Reading the interface of a minibinder against a DUF3841 protein

The target is a DUF3841 domain-containing protein from Peptacetobacter sp.: MDNKNNKIVVYTLQTEKVVDKINKEGICFSKEEYVNKKYGESSKIFTTVYSWFAKELNKYVKKPEKAEYPYWVFKDLYNIENSNLDKILKLEIPLDEVVLFDVRDWNRIMCLKYLGESKEDEEVFKNKINQYGVLENKVVLTDFYPDLKKEIMMSWKNLFRNLDILKNGKDVTINGIQGAVWNIKKEWIID

The starting design is a 63-residue minibinder: MTLFELVQEYIKEFPDSNDFIKFFEKKVGKKLSPYSKVSLIMAKNLEEDELEEQIEEIEEELQ

Predicted structure:
């Protein structure tokens, strides 16, 4: 990972409408309204996780007034080549404007699962949930198990455990690096 | 064809995740819960062993 000038090169996939807005206005922000239209009956899962993530992201990168949800970026094209793409944007972003994490950790959070410090921690939690006779992925969106919901959502802070290592470009053992930015600026695009 | 093989073979052919979900539901003859739909959306970025585990969870839900 190239740390010259405190910047990182990442990729994102955006619609023509987003690209046009960046070119015309110099900046573009993501909106909650788009998430609701895109995911229909699943949208509550996305908005719950995204609202949690936006609150956490604000602790690392101050949320601009116009931003609602972040844009997602990826270190490697491998992670994005199979999505519906109008345009691949290559961005060079200041390190203080981005948060990076393991895409596998993100997958667990999006599936509403506990994100443990280790696989053993996750197995211990899974056994605990099984004793309640409740499917793990249905705890967060209900009010029936508030202590378990709190425990699951508190565990999601582990998403940020590799932030310093990823920003320094030292540890490459993490396969699949995803990130979040509040906006996309025209000056970040390097083709 | 197993459900794992179905996902592995076809998920990349659908640029829109909603279109893949409709294709998957047609193939299995059952409607997916919102939770399993999200699991399929996230599956695009999984390695083979992780994908297999996640599809097994979807199969259990479909029973």
């Amino acid at each position: 990972m190239d740390n010259k000038n405190n910047k990182i090169v990442v990729y994102t996939l955006q619609t023509e409408k987003v690209v046009d807005k960046i070119n015309k206005e110099g900046i573009c922000f993501s909106k909650e309204e788009y998430v609701n239209k895109k995911y229909g009956e699943s949208s509550k899962i996305f908005t719950t996780v995204y609202s949690w993530f936006a609150k956490e992201l604000n602790k690392y990168v101050k949320k601009p007034e116009k931003a609602e949800y972040p844009y997602w970026v990826f270190k490697d094209l491998y992670n994005i080549e199979n999505s519906n793409l109008d345009k691949i944007l290559k961005l060079e972003i200041p390190l203080d404007e981005v948060v990076l994490f393991d895409v596998r950790d993100w997958n667990r959070i999006m599936c509403l699962k506990y994100l443990g410090e280790s696989k053993e921690d996750e197995e211990v939690f899974k056994n605990k949930i099984n004793q309640y006779g409740v499917l793990e992925n249905k705890v967060v969106l209900t009010d029936f198990y508030p202590d378990l919901k709190k425990e699951i959502m508190m565990s999601w802070k582990n998403l940020f455990r590799n932030l310093d290592i990823l920003k320094n470009g030292k540890d490459v053992t993490i396969n699949g690096i995803q990130g979040a930015v509040w906006n996309i600026k025209k000056e970040w695009i390097i083709d | 064809m197993t459900l794992f093989e179905l996902v592995q073979e076809y998920i990349k052919e659908f640029p829109d995740s909603n279109d893949f979900i409709k294709f998957f539901e047609k193939k299995v003859g059952k409607k997916l819960s919102p939770y399993s739909k999200v699991s399929l959306i996230m599956a695009k970025n999984l390695e083979e062993d992780e994908l297999e585990e996640q599809i097994e969870e979807i199969e259990e839900e479909l029973q």

The site has a hydrophobic patch, including target Ile45, Phe46, Met110 and Leu112, which the binder's third helix covers with Tyr35, Val38, Ile41 and Met42. Around it, binder Lys37 pairs with target Glu41, and binder glutamates meet target Arg104 and Lys113. All structures here are modeled, and all binding outcomes are predictions drawn from those models. Each round alters the running best; swapped residues belong to the binder, and the partners they touch belong to the target.

Round 1 is Pro15Gly + Asp16Ser + Tyr35Ile + Gln54Asn. Tyr35 rests against target Ile45, Leu112, Asn137, Lys138 and Leu141. Pro15 grazes Ser83, Gln54 grazes Cys111, and Asp16 has no steady partner. The variant is predicted to bind better and becomes the running best. Ile35 fits against target Ile45, Cys111, Leu112 and Asn137, Asn54 hydrogen-bonds to Lys113, and the backbones of Gly15 and binder Ser17 bond to Asn82 and Glu81, respectively. Glycine's flexibility and the loss of an acid near Glu81 may help the loop settle, though no swap is tested alone.

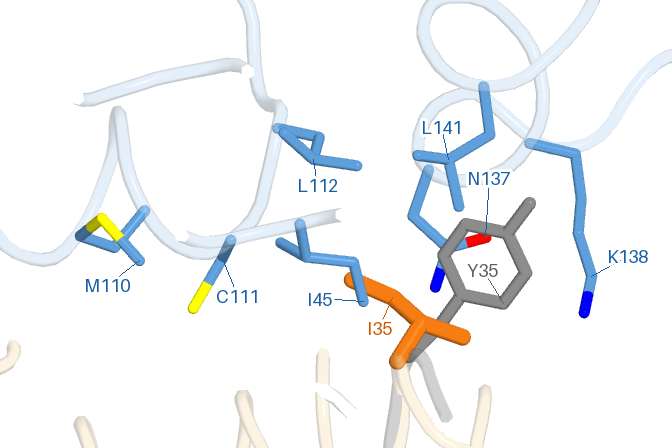
Tyr35Ile near target Ile45, Leu112 and Asn137, with the old side chain gray, the new one orange and target residues blue. Here and below, any dashes link polar atoms that lie close in one sampled model; some don't hold up in repeat predictions, and the text doesn't count them.

Round 2 tries Lys44Arg + Glu61Asp. Lys44 lies against target Tyr78 and bonds to its backbone, while Glu61 makes no lasting contact. The pair comes out ahead in the prediction, and both swaps are carried forward. Arg44 lies along Asn79 and Glu81, and Asp61 forms a salt bridge with Lys138. Either arginine's broad, positive end beside an acid or the added charge pair could account for the gain.

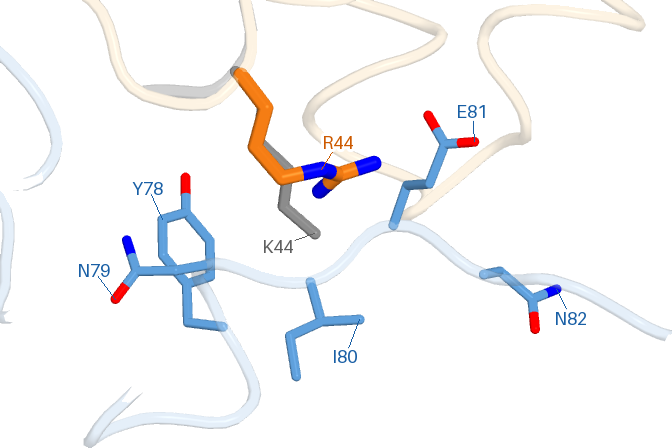
Lys44Arg beside target Tyr78, Asn79 and Glu81.

Round 3 shortens two acids with Glu50Asp + Glu57Asp. Glu50 forms salt bridges with target Arg104 and Arg108; Glu57 pairs with Lys113 and hydrogen-bonds to Asn137. This design is expected to be a weaker binder and is set aside. Asp50 still touches Arg104 but bridges to neither arginine, and Asp57 keeps Lys113 but loses Asn137. Aspartate has the same charge with one methylene less, so reach is the likely problem.

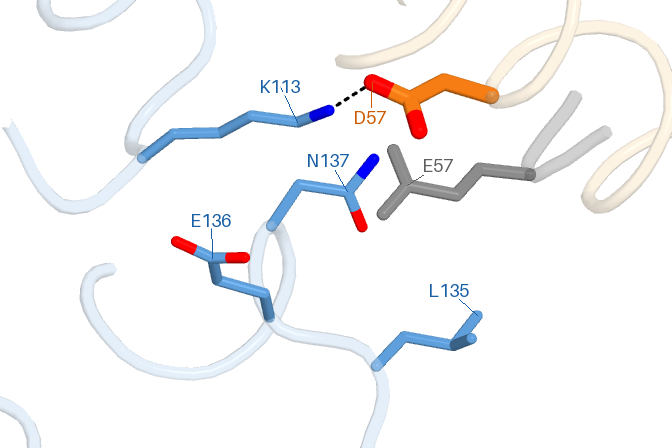
Glu57Asp near target Lys113 and Asn137.

Round 4 combines Phe14Leu + Pro34Asp + Asn45Ile + Glu47Phe. Phe14 leans on target Tyr78, Pro34 on Glu41 and Ser42. Asn45 hydrogen-bonds to Asn79, and Glu47 engages Lys119 and Asn175. The set is predicted to destabilize the complex greatly. No reliable pose emerges, so new contacts cannot be read. Replacing polar partners with hydrocarbon, or bringing an acid toward Glu41, could each be costly.

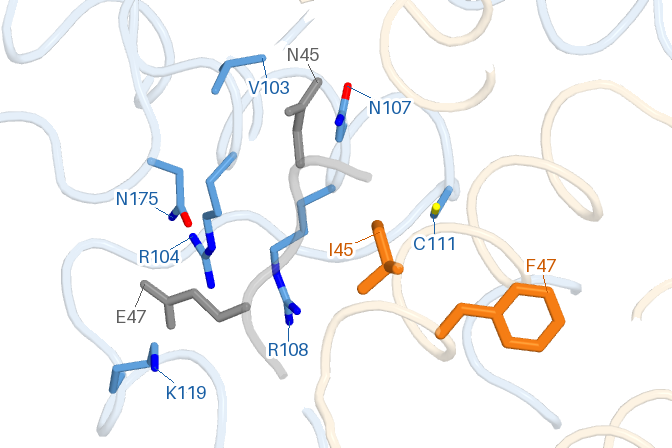
Asn45Ile + Glu47Phe laid onto the earlier design's pose, near target Val103, Arg104, Lys119 and Asn175.

Round 5 makes Ile11Leu + Ser33Ala + Ile35Pro + Glu47Gln. Ile11 has no steady target contact, and Ser33 brushes Lys138. In the running best, Ile35 touches target Ile45, Leu112, Asn137, Lys138 and Leu141, and Glu47 pairs with Lys119. The result is far inferior by the score. Pro35 retains only Ile45 and Asn137, while Gln47 reduces the salt bridge to a hydrogen bond. Thinner hydrophobic cover and the lost charge probably both matter.

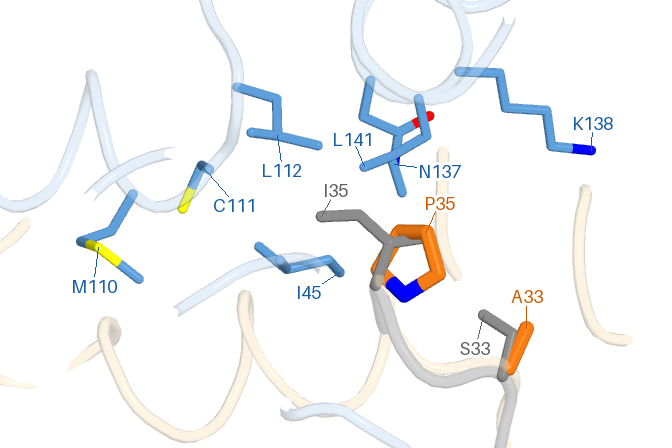
Ile35Pro + Ser33Ala with target Ile45, Leu112, Lys138 and Leu141.

In round 6 the swaps are Glu57Asp + Glu59Asp. Glu57 spans target Lys113 and Asn137, whereas Glu59 has no regular partner. The variant is predicted to bind much worse. Asp57 again holds Lys113 and gives up Asn137, and Asp59 stays off the target. That local loss hardly explains so large a drop; aspartate's poor helix propensity may also unsettle the binder's fourth helix.

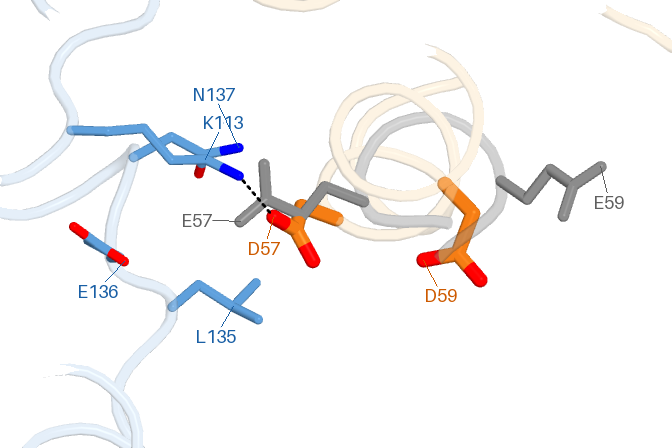
Glu57Asp + Glu59Asp, with target Lys113, Leu135 and Asn137.

Round 7 brings Ser16Leu + Glu47Gln + Glu53Arg + Glu60Gln. Ser16 skims target Glu81 and Asn82, Glu47 pairs with Lys119, Glu53 bridges Lys113 and Lys126, and Glu60 rests on Leu135. It falls far behind in the prediction. Arg53 puts positive charge near Lys126, Gln47 merely touches Arg104, and Leu16 and Gln60 find no steady partners. Stripping acids from a face that meets lysines is the likely cost.

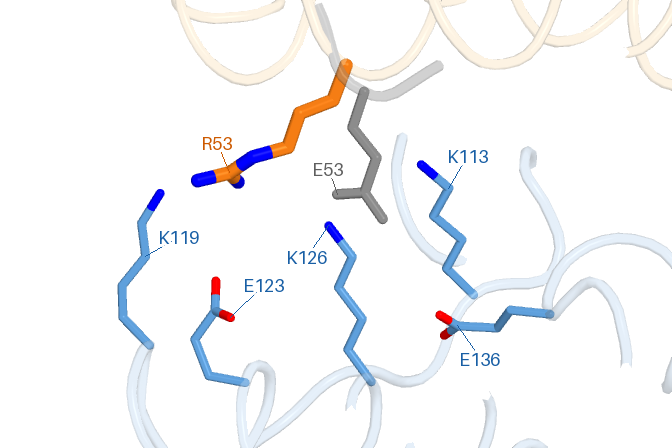
Glu53Arg among target Lys113, Lys119 and Lys126.

Round 8 tests Pro34Leu + Glu53Asp. Pro34 sits on target Glu41 and Ser42, with a backbone hydrogen bond to the serine, and Glu53 reaches both Lys113 and Lys126. A much weaker binder is expected. Leu34 keeps the packing without the hydrogen bond, and Asp53 reaches only Lys126. Proline may fix the start of the third helix, while glutamate's length seems useful for spanning the lysines.

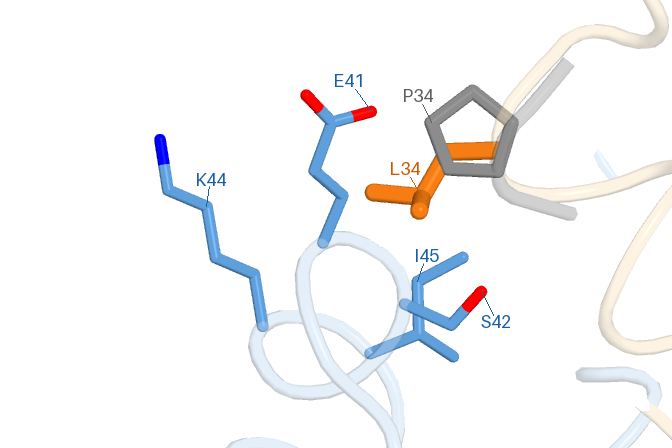
Pro34Leu beside target Glu41 and Ser42.

Round 9 is Ser17Asn + Asn54Gln, the second swap restoring the starting residue. Ser17 hydrogen-bonds to target Glu81 through backbone and side chain, and Asn54 bonds to Lys113. The pair is predicted to destabilize the complex severely. Asn17 preserves the bonds to Glu81, but Gln54 only brushes Cys111 and Lys113. Binder Glu57 also loses its bond to Asn137, and binder Glu47 its bridge to Lys119. The longer amide may disturb this polar network, although Asn17 cannot be cleared.

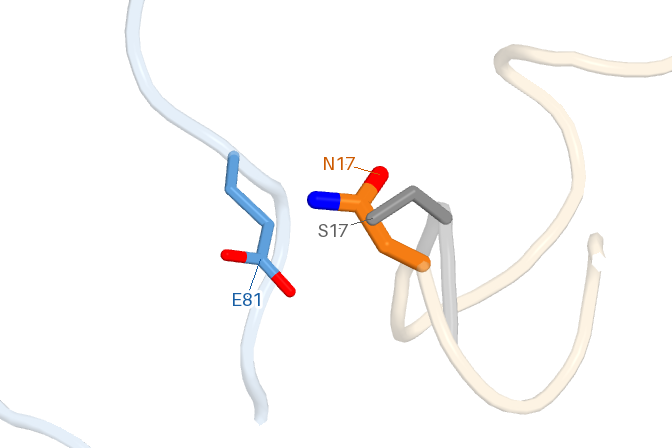
Ser17Asn next to target Glu81.

Round 10 applies Lys37Thr + Val38Ala + Glu47Gln + Glu53Lys. Lys37 pairs with target Glu41, Val38 covers Ile45, Phe46 and Met110, and the two glutamates pair with target lysines. By the score, the variant is greatly inferior. The binder shifts position: Thr37 touches Ser42, Ala38 loses Met110, Gln47 moves to Tyr78 and Asn175, and Lys53 lies near the like charge of Lys119. The new contacts apparently cannot repay the lost salt bridges and core packing.

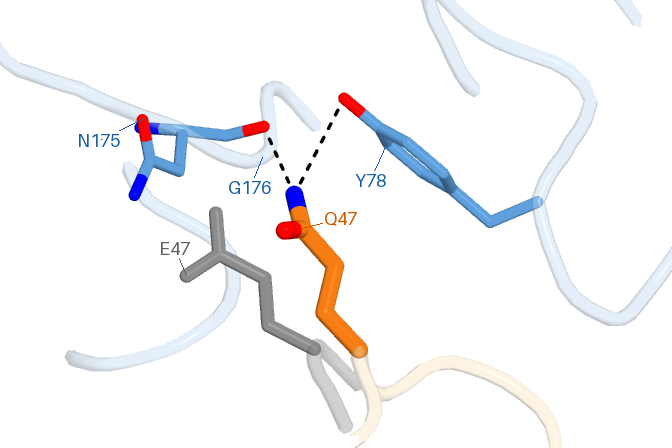
Glu47Gln with the old binder laid onto the new pose, near target Tyr78 and Asn175.

Round 11 pairs Pro34Ala + Glu57His. Pro34 contacts target Glu41 and Ser42, and Glu57 contacts Lys113 and Asn137. This variant is predicted to bind far worse. Ala34 makes only glancing contact. His57 bonds to Asn137 and touches Leu135, but forms no salt bridge with Lys113. Together with the aspartate variants, this suggests that position 57 needs both charge and length, though the loss of proline confounds the reading.

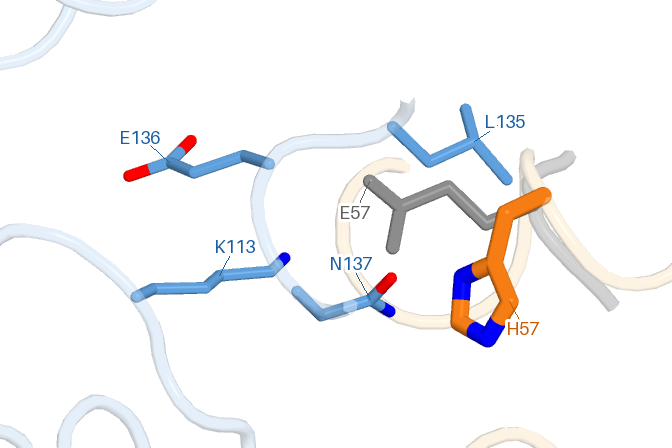
Glu57His near target Lys113, Leu135 and Asn137.

Round 12 introduces Phe14Asn + Ser17Pro + Asn45Tyr + Asn54Gln. Phe14 lies on target Tyr78, while Ser17, Asn45 and Asn54 hydrogen-bond to Glu81, Asn79 and Lys113, respectively. The prediction puts it a long way behind. Asn14 leaves Tyr78 for Ile80, Glu81 and Asn82. Tyr45 adds packing on Phe74 and Asn107 but bonds only to the backbone of Asn79. Pro17, lacking an amide hydrogen, makes no bond to Glu81, and Gln54 again misses Lys113. Extra surface seems a poor trade for these bonds.

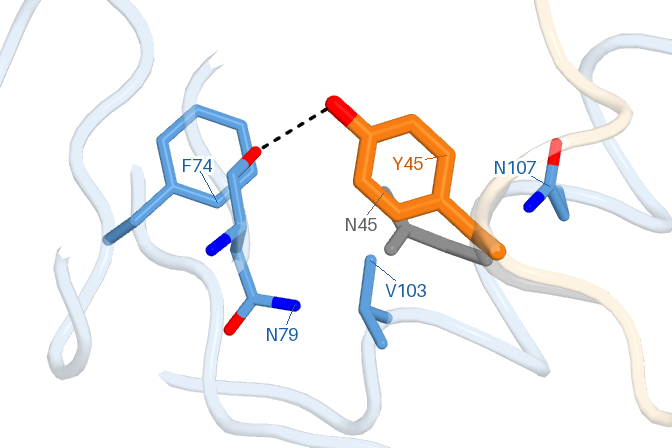
Asn45Tyr among target Phe74, Asn79, Val103 and Asn107.

Round 13 makes Phe14Asn + Met42Asn + Arg44Lys + Asp61Glu, undoing round 2 along the way. Met42 lies across target Phe46, Asn107, Met110 and Cys111; Phe14 touches Tyr78, Arg44 touches Asn79 and Glu81, and Asp61 pairs with Lys138. The design is expected to be a far weaker binder. Asn42 retains only Asn107, Asn14 just grazes Asn82, Lys44 returns to Tyr78, and Glu61 loses the bridge. Putting a short amide over the hydrophobic patch is a plausible major cost.

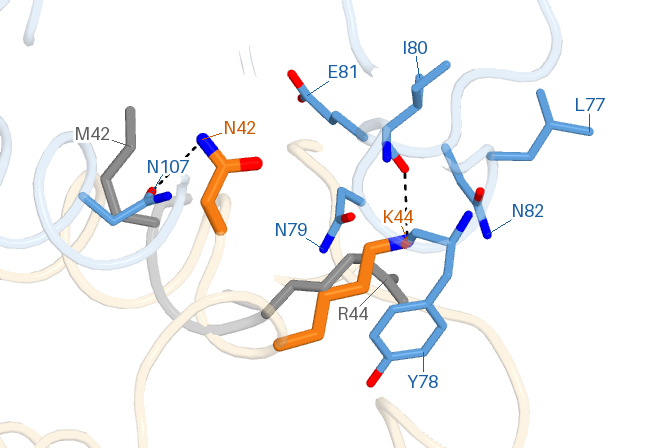
Arg44Lys + Met42Asn with target Tyr78, Asn79, Glu81 and Asn107.

Round 14 consists of Ser16Phe + Asn45Ile + Asp49Glu + Glu52Lys. Ser16 brushes target Glu81 and Asn82, Asn45 bonds to Asn79, Asp49 pairs with Lys119, and Glu52 has no steady contact. Binding is predicted to be much worse. The model cannot place the binder with confidence, so contacts offer no explanation. Asn45Ile is shared with round 4, which also lacks a reliable pose, making it a suspect.

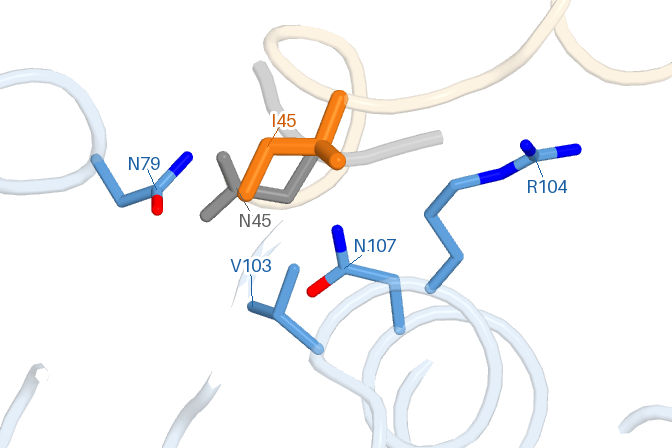
Asn45Ile near target Asn79, Val103 and Asn107.

Round 15 tries Ile35His + Ser39Leu. Ile35 sits against target Ile45, Leu112, Asn137, Lys138 and Leu141, and Ser39 lightly touches Cys111 and Asn137. The pair comes out behind in the prediction. His35 bonds to the backbone of Cys111 but loses Lys138 and Leu141, and Leu39 packs against Cys111. Binder Glu47 also loses its bridge to Lys119. A polar ring may suit this largely hydrophobic spot less well than isoleucine.

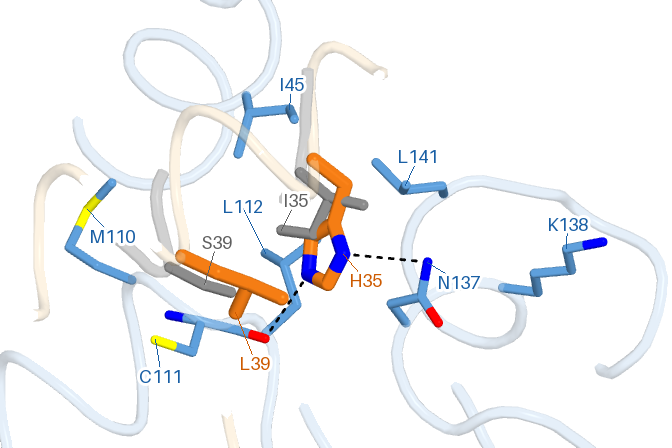
Ile35His + Ser39Leu with target Cys111, Leu112, Lys138 and Leu141.

The overall best is the round 2 design, carrying Pro15Gly + Asp16Ser + Tyr35Ile + Lys44Arg + Gln54Asn + Glu61Asp. It has a confidently modeled interface and is predicted to bind far better than the start. Its sequence is: MTLFELVQEYIKEFGSSNDFIKFFEKKVGKKLSPISKVSLIMARNLEEDELEENIEEIEEDLQ

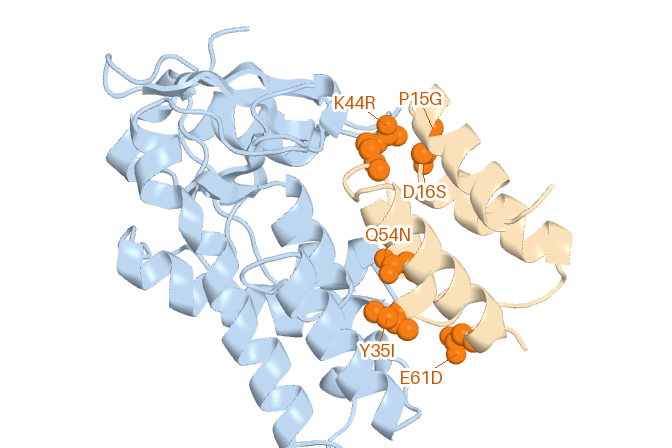
The final complex, with the target pale blue, the binder pale orange and side chains that differ from the start as orange spheres.

Because swaps always come in groups, the lessons for single positions are inferences. The predictions favor a hydrophobic center of binder Ile35, Val38, Ile41 and Met42 over target Ile45, Phe46, Met110 and Leu112, preceded by Pro34 and flanked by Lys37 against target Glu41. Along the target's Tyr78 to Asn82 stretch, they favor an aromatic Phe14, small residues at 15 and 16, Arg44, and hydrogen bonds from Ser17 and Asn45.

Facing the target's arginines and lysines, the predictions favor acids of the appropriate length: glutamate at binder positions 47, 50, 53 and 57 and aspartate at 61, with the short amide Asn54 bonding to target Lys113. They disfavor neutralizing, reversing or shortening those glutamates, placing small or polar side chains in the hydrophobic center, and replacing the loops' hydrogen-bonding residues with hydrophobic bulk.